Client: The target is the ribonuclease VapC from Pseudonocardiaceae, and this is its sequence, possibly one domain of the protein: MIVVDAGVLIAHFDRTEVHHERATRLLLATGDEPLRMGALTMAEVLVGPCKTGTEDTVRRAMDQLGLQVVGLSSSQVAALAGLRATTGLPMPDCCSLLTAETYGAKLATFDDRLMRIAAVRAVHVLS
The binder is a nanobody, numbered sequentially along the chain shown, and this is the starting design: DVQLVESGGGLVQPGGSLRLSCAASESILNIYPMAWYRQGPGEQRELVAVIFDSGSPAYADSVKGRFTISRDNAKNMVYLLMSNLRPEDTAVYYCNRPELGPWGQGTQVTVSS

Consultant: Everything said here about structure and binding is computed by a model; none of it is measured.

Client: Start with CDR3. What does P98L do?

Consultant: This edit is predicted to make the nanobody bind more tightly, so the variant becomes the current lead. Pro98 packs on the target's Phe13, Arg60, Ala61 and Gln64, whereas Leu98 packs on His12 and Thr24. Nearby, the backbone of Pro57 gains an H-bond to Arg25, the Glu99 side chain gains one to the backbone of Arg15, and Leu100 packs on Ala61. Tyr37 gives up its H-bond and packing with Gln64. A plausible reason is that leucine offers a flexible greasy side chain where proline is compact and rigid.

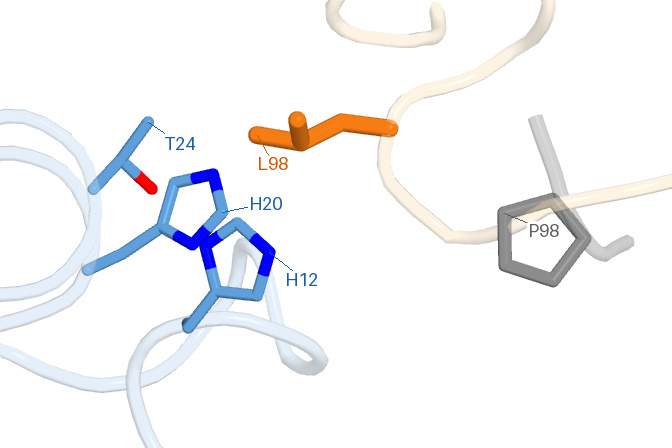
P98L beside the target's His12, His20 and Thr24, with the old side chain in gray, the new one in orange and the target in blue; the old binder is laid onto the new pose. Dashes in these pictures mark polar contacts in a single prediction; a bond that most other predictions lack is treated as absent in the text.

Client: Now two edits together, Y32R in CDR1 and L98A in CDR3?

Consultant: The pair is predicted to be badly damaging, and the current lead stays. In the lead, Tyr32 only grazes the target's Arg15, while Leu98 packs on His12 and Thr24. The model finds no trustworthy placement for the variant, so there are no new contacts to read. Arginine would bring positive charge towards Arg15, and alanine is smaller than leucine; either could hurt, and the pair cannot separate them.

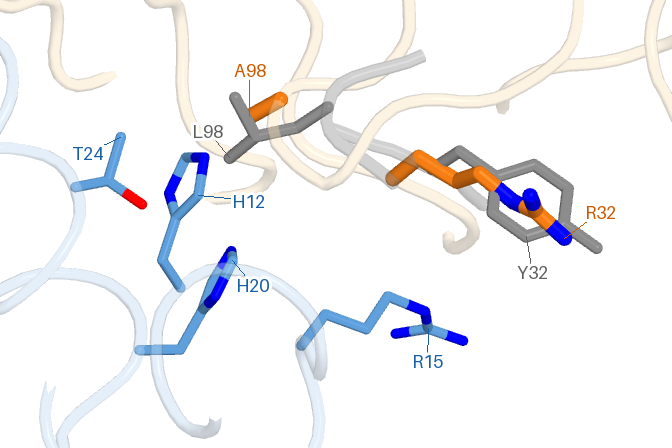
Y32R and L98A, with the target's His12, Arg15, His20 and Thr24.

Client: In CDR2, what about F52H?

Consultant: It ranks far lower than the current lead in the predictions, and is dropped. Phe52 packs on the target's His20, Glu21 and Thr24. With His52 the model again gives no reliable pose. Histidine is more polar than phenylalanine, which may weaken the packing in this lead, but the contacts cannot confirm it.

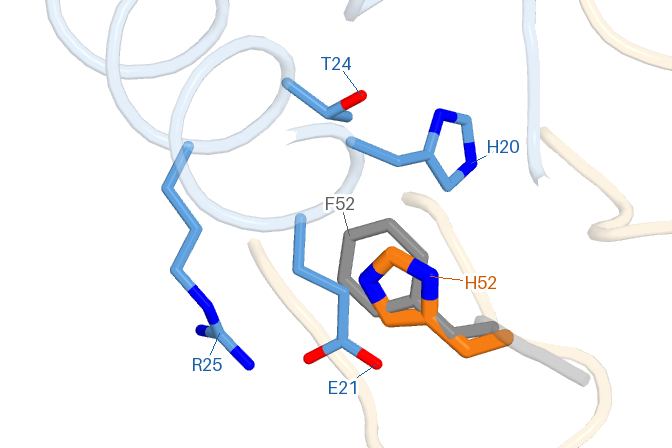
F52H, with the variant laid onto the earlier design's pose, near the target's His20, Glu21, Thr24 and Arg25.

Client: And Y59L, also in CDR2?

Consultant: This one is predicted to be tolerated, with binding about the same, so the current lead is kept. Tyr59 makes only slight contact with the target's Leu28, and so does Leu59. With so little at stake here, the swap probably has little to change.

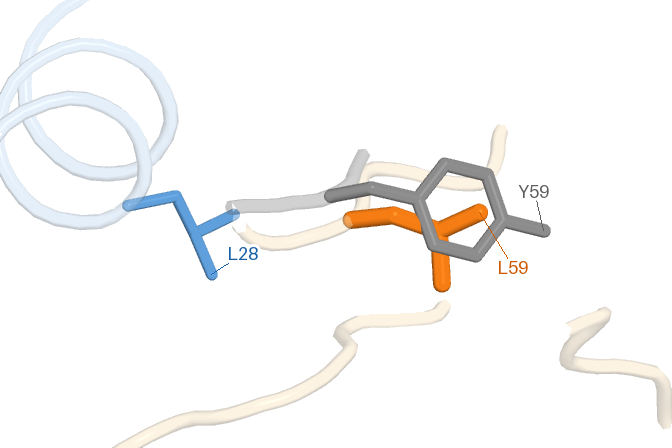
Y59L, with the target's Leu28.

Client: How does D53E in CDR2 compare?

Consultant: No real change is expected, and the current lead remains. Asp53 forms a salt bridge with the target's Arg15, and Glu53 forms one too. Elsewhere, the backbone of Arg45 gains an H-bond with the backbone of Gln64. Both side chains are acidic, which likely explains the even result.

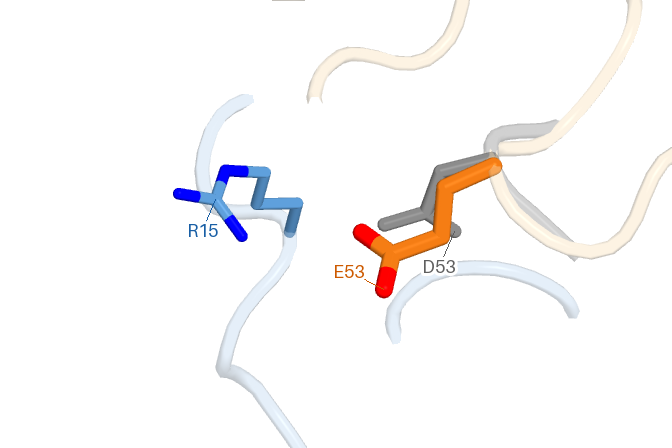
D53E, with the target's Arg15.

Client: Three edits at once: L29S and P33F in CDR1, with E99Y in CDR3?

Consultant: The trio is computed to be unfavorable, and the current lead stands. The nanobody takes a different pose. Residue 29 has no steady target contact before or after. Pro33 packs on the target's Arg15, but Phe33 packs on Leu28, Gln64 and Leu65, with a backbone H-bond to Gln64. Glu99 gives up a salt bridge with Arg15 and an H-bond to that residue's backbone. Tyr99 instead packs on Leu28, Gly31, Leu35 and Leu65, its side chain H-bonds to the backbone of the target's Glu33, and its own backbone pairs with that of Gln64. Losing the charge pairing with Arg15 may contribute, though no single edit can be blamed.

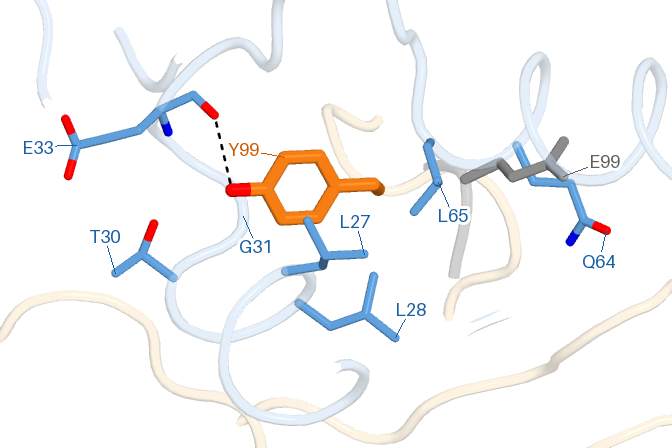
E99Y from the three-edit variant, with the old binder laid onto the new pose, near the target's Leu27, Leu28, Thr30, Gly31, Glu33, Gln64 and Leu65.

Client: Back at position 98, what does L98H do?

Consultant: It is predicted to bind more weakly than the current lead, which is kept. Leu98 packs on the target's His12 and Thr24; His98 makes only slight contact with His12, Phe13, Arg15 and His20. Glu99 gains an H-bond to His12 and packing on Phe13, but loses its H-bond to the backbone of Arg15, and Gln44 no longer packs on Gly66. A polar ring is probably a poorer fit than leucine for this packing role.

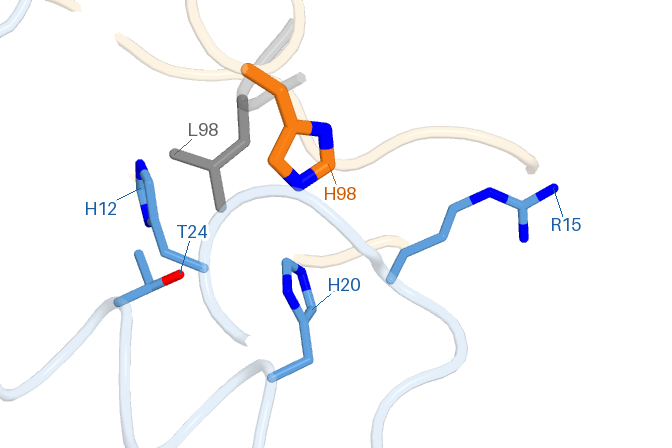
L98H, with the target's His12, Arg15, His20 and Thr24.

Client: What of F52L and Y59F in CDR2 combined with E99L in CDR3?

Consultant: Together they are expected to hurt severely, so the current lead is unchanged. Phe52 packs on the target's His20, Glu21 and Thr24, Tyr59 grazes Leu28, and Glu99 holds Arg15 by a salt bridge and an H-bond to its backbone. The variant has no dependable pose. Leucine at 99 cannot keep the charge pairing, a likely cost, but the edits are not separated.

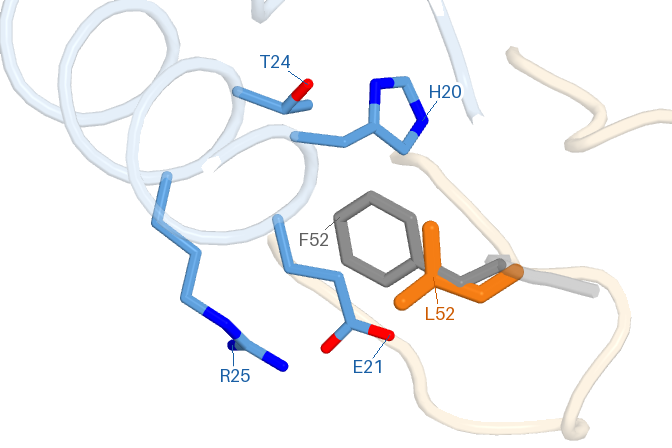
F52L from the three-edit variant, laid onto the earlier design's pose, near the target's His20, Glu21, Thr24 and Arg25.

Client: S54T, again in CDR2?

Consultant: Predicted binding is about level, and the current lead stays in place. Ser54 and Thr54 both touch the target's Glu21 only lightly. The Glu99 side chain loses its H-bond to the backbone of Arg15, without a visible penalty. Serine and threonine are both small and carry a hydroxyl, which fits the small effect.

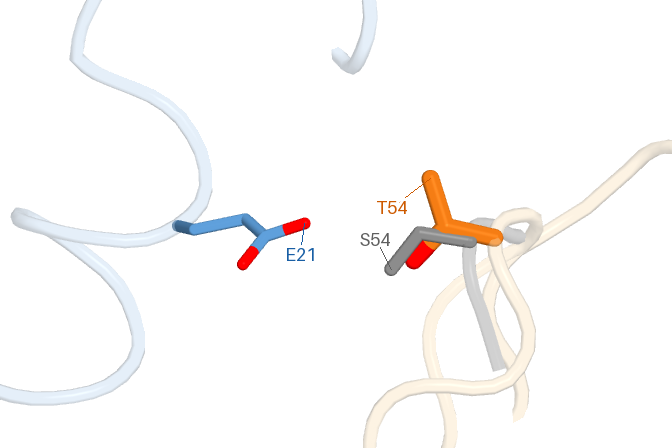
S54T, with the target's Glu21.

Client: Then L29S with P33E, both in CDR1?

Consultant: This variant ranks higher in the predictions and becomes the current lead. Residue 29 still has no steady target contact. Pro33 packs on the target's Arg15; Glu33 packs on Arg15 and His20 and adds an H-bond to His20. In exchange, Ser56 and the backbone of Pro57 lose H-bonds to Arg25, and Glu99 loses its H-bond to the backbone of Arg15. An acidic side chain beside Arg15 and His20 is a plausible gain, although L29S is not tested apart.

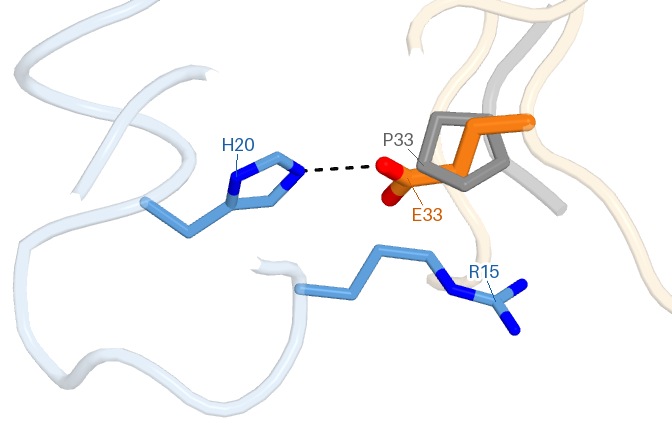
P33E, with the target's Arg15 and His20.

Client: On that lead, F52H and Y59L in CDR2 with E99Y in CDR3?

Consultant: The combination is predicted to be heavily damaging; the current lead holds. Phe52 packs on the target's His20, Glu21 and Thr24, while Tyr59 grazes Leu28 and Glu99 now grazes Phe13. No believable pose emerges, so the contacts do not say which edit is at fault.

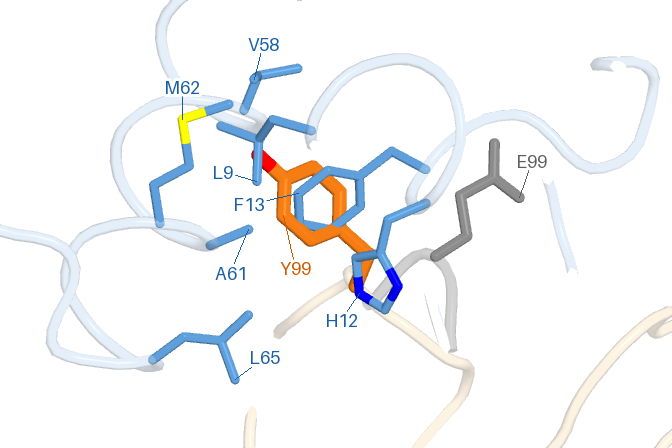
E99Y from the three-edit variant, laid onto the earlier design's pose, near the target's Leu9, His12, Phe13, Val58, Ala61, Met62 and Leu65.

Client: And Y32W in CDR1 with E99Y in CDR3?

Consultant: Weaker binding is predicted, and the current lead is retained. Trp32 packs on the target's Arg15, which Tyr32 barely reaches. Tyr99 replaces a light touch on Phe13 with an H-bond to His12 and packing on His12, Phe13, Ala61, Gln64 and Leu65. Ser56 and the backbone of Pro57 also gain H-bonds to Arg25. Against this, Leu98 loses its packing on His12 and Thr24. That loss may matter, but the contacts alone do not explain the result.

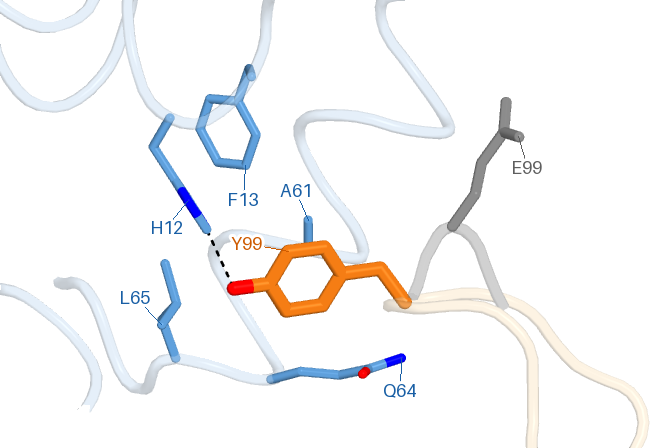
E99Y from the two-edit variant, with the old binder laid onto the new pose, near the target's His12, Phe13, Ala61, Gln64 and Leu65.

Client: How about I31A in CDR1, D53N in CDR2 and L98I in CDR3?

Consultant: The set is predicted to be tolerated, with no meaningful change, so the current lead stays. Residue 31 keeps its backbone H-bond to the target's Arg15. Asp53 loses its salt bridge with Arg15, and Asn53 only brushes it. Ile98 still packs on His12, not Thr24, and adds a backbone H-bond to Gln64. Tyr37 regains its H-bond and packing with Gln64, and Arg45 gains a salt bridge with Asp63; Glu33 and Phe52 lose packing on His20, and Ser54 loses an H-bond to Glu21. Gains and losses seem to offset each other.

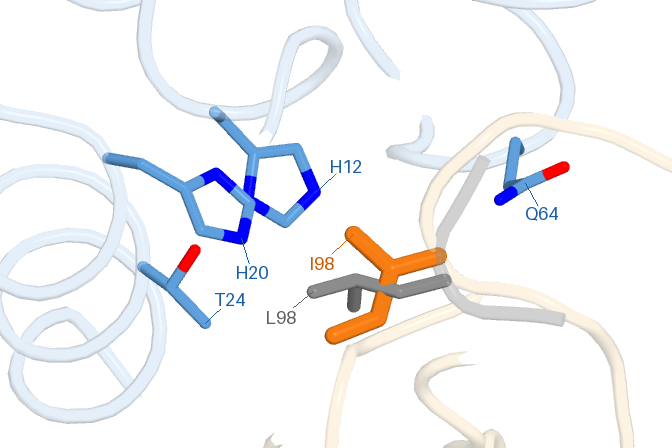
L98I from the three-edit variant, with the target's His12, His20, Thr24 and Gln64.

Client: What happens with E33R in CDR1 and D53I in CDR2?

Consultant: A large loss of binding is predicted, and the current lead is kept. Glu33 packs on the target's Arg15 and His20 and H-bonds to His20, while Asp53 has its salt bridge with Arg15. The variant yields no pose worth trusting. The edits remove two acidic groups and add a positive one near Arg15, so charge repulsion is a reasonable suspect, with the two edits' shares unknown.

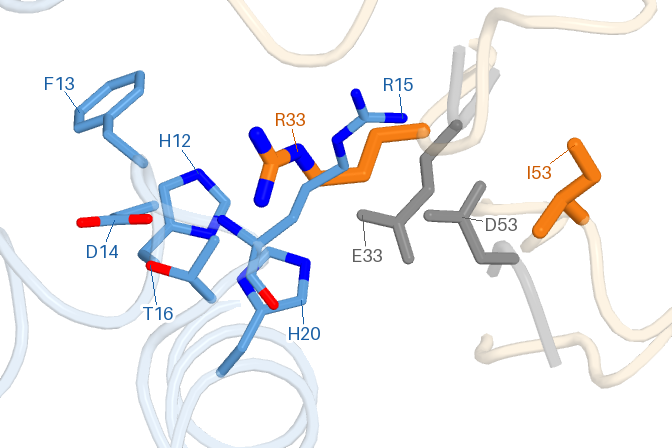
E33R and D53I, with the variant laid onto the earlier design's pose, near the target's His12, Phe13, Asp14, Arg15, Thr16 and His20.

Client: F52H alone, on this lead?

Consultant: It is computed to be strongly unfavorable, leaving the current lead as it was. Phe52 packs on the target's His20, Glu21 and Thr24; His52 packs on Glu21 only. Ser54 loses its H-bond to Glu21, Ala58 its packing on Arg25, and Leu98 its packing on Thr24. The more polar ring probably packs less well in this setting.

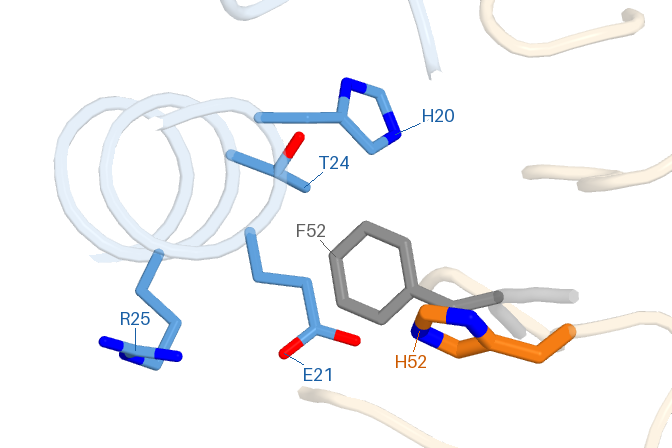
F52H, with the target's His20, Glu21, Thr24 and Arg25.

Client: E99Y alone?

Consultant: This edit is expected to hurt, and the current lead remains. Glu99 barely meets the target's Phe13, whereas Tyr99 H-bonds to His12 and packs on His12, Phe13, Ala61 and Gln64. Ser56 and the backbone of Pro57 gain H-bonds to Arg25, but Leu98 no longer packs on His12 or Thr24. Displacing Leu98 may cost more than Tyr99 brings; the contact list does not settle it.

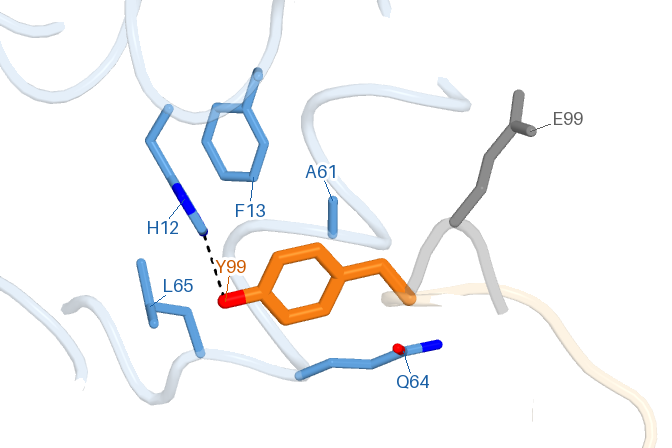
E99Y, with the old binder laid onto the new pose, near the target's His12, Phe13, Ala61, Gln64 and Leu65.

Client: And F52H in CDR2 with E99Y and L100E in CDR3?

Consultant: The trio is predicted to be advantageous, and this variant is the new current lead. The pose shifts. His52 packs on the target's Glu21 and Thr24, no longer on His20. Tyr99 H-bonds to His12, packs on His12, Phe13, Ala61, Gln64 and Leu65, and adds a backbone H-bond to Arg60. Leu100 gives up packing on Phe13, Ala61 and Leu65, while Glu100 forms a salt bridge with Arg60. Tyr32 gains an H-bond to Arg15, and Tyr37 an H-bond and packing with Gln64. Glu33 loses packing on His20, and Leu98 its packing on His12 and Thr24. The opposite charges of Glu100 and Arg60 may help, but L100E is never tried alone, so the credit belongs to the set.

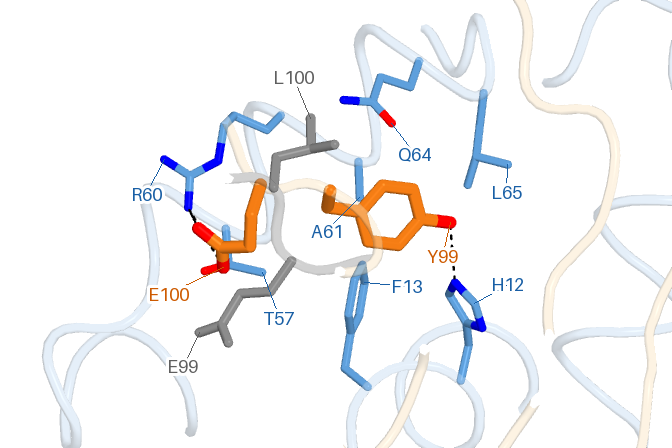
E99Y and L100E, with the old binder laid onto the new pose, near the target's His12, Phe13, Thr57, Arg60, Ala61, Gln64 and Leu65.

Client: Which design is best overall?

Consultant: That latest lead, which is predicted to bind far more tightly than the starting design. It carries L29S, P33E, F52H, P98L, E99Y and L100E: DVQLVESGGGLVQPGGSLRLSCAASESISNIYEMAWYRQGPGEQRELVAVIHDSGSPAYADSVKGRFTISRDNAKNMVYLLMSNLRPEDTAVYYCNRLYEGPWGQGTQVTVSS

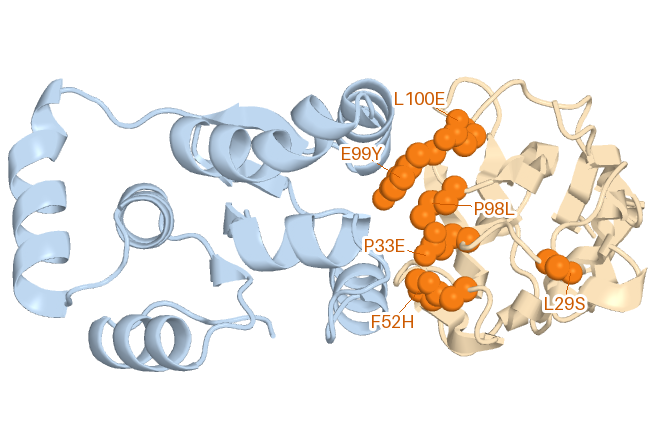
The whole final complex, with the target in pale blue, the binder in pale orange and the side chains that differ from the start as orange spheres.

Client: So what does this target want from a binder?

Consultant: The predictions favor a CDR3 with tyrosine at 99, reaching His12, Phe13, Ala61, Gln64 and Leu65, together with an acid at 100 to pair with Arg60. Tyrosine at 99 without that acid ranks lower each time. At 98, leucine is favored over proline and histidine, and isoleucine is tolerated in company.

In CDR1, the predictions favor glutamate at 33, near Arg15 and His20, and tyrosine at 32, which H-bonds to Arg15 in the final model. Arginine at either position appears only in pairs that fail badly, so positive charge near Arg15 is best avoided, though neither case is isolated.

In CDR2, position 52 depends on its surroundings: phenylalanine is much preferred in the earlier leads, and histidine is favored only alongside both CDR3 edits. Positions 54 and 59 accept close substitutes, and 53 accepts glutamate. Leu47 and Val50 supply greasy packing on Leu28, with Val50 also reaching Thr24; they are never varied, so keeping them is the cautious choice. More contacts alone do not guarantee a better prediction, and edits that fail singly can still succeed together.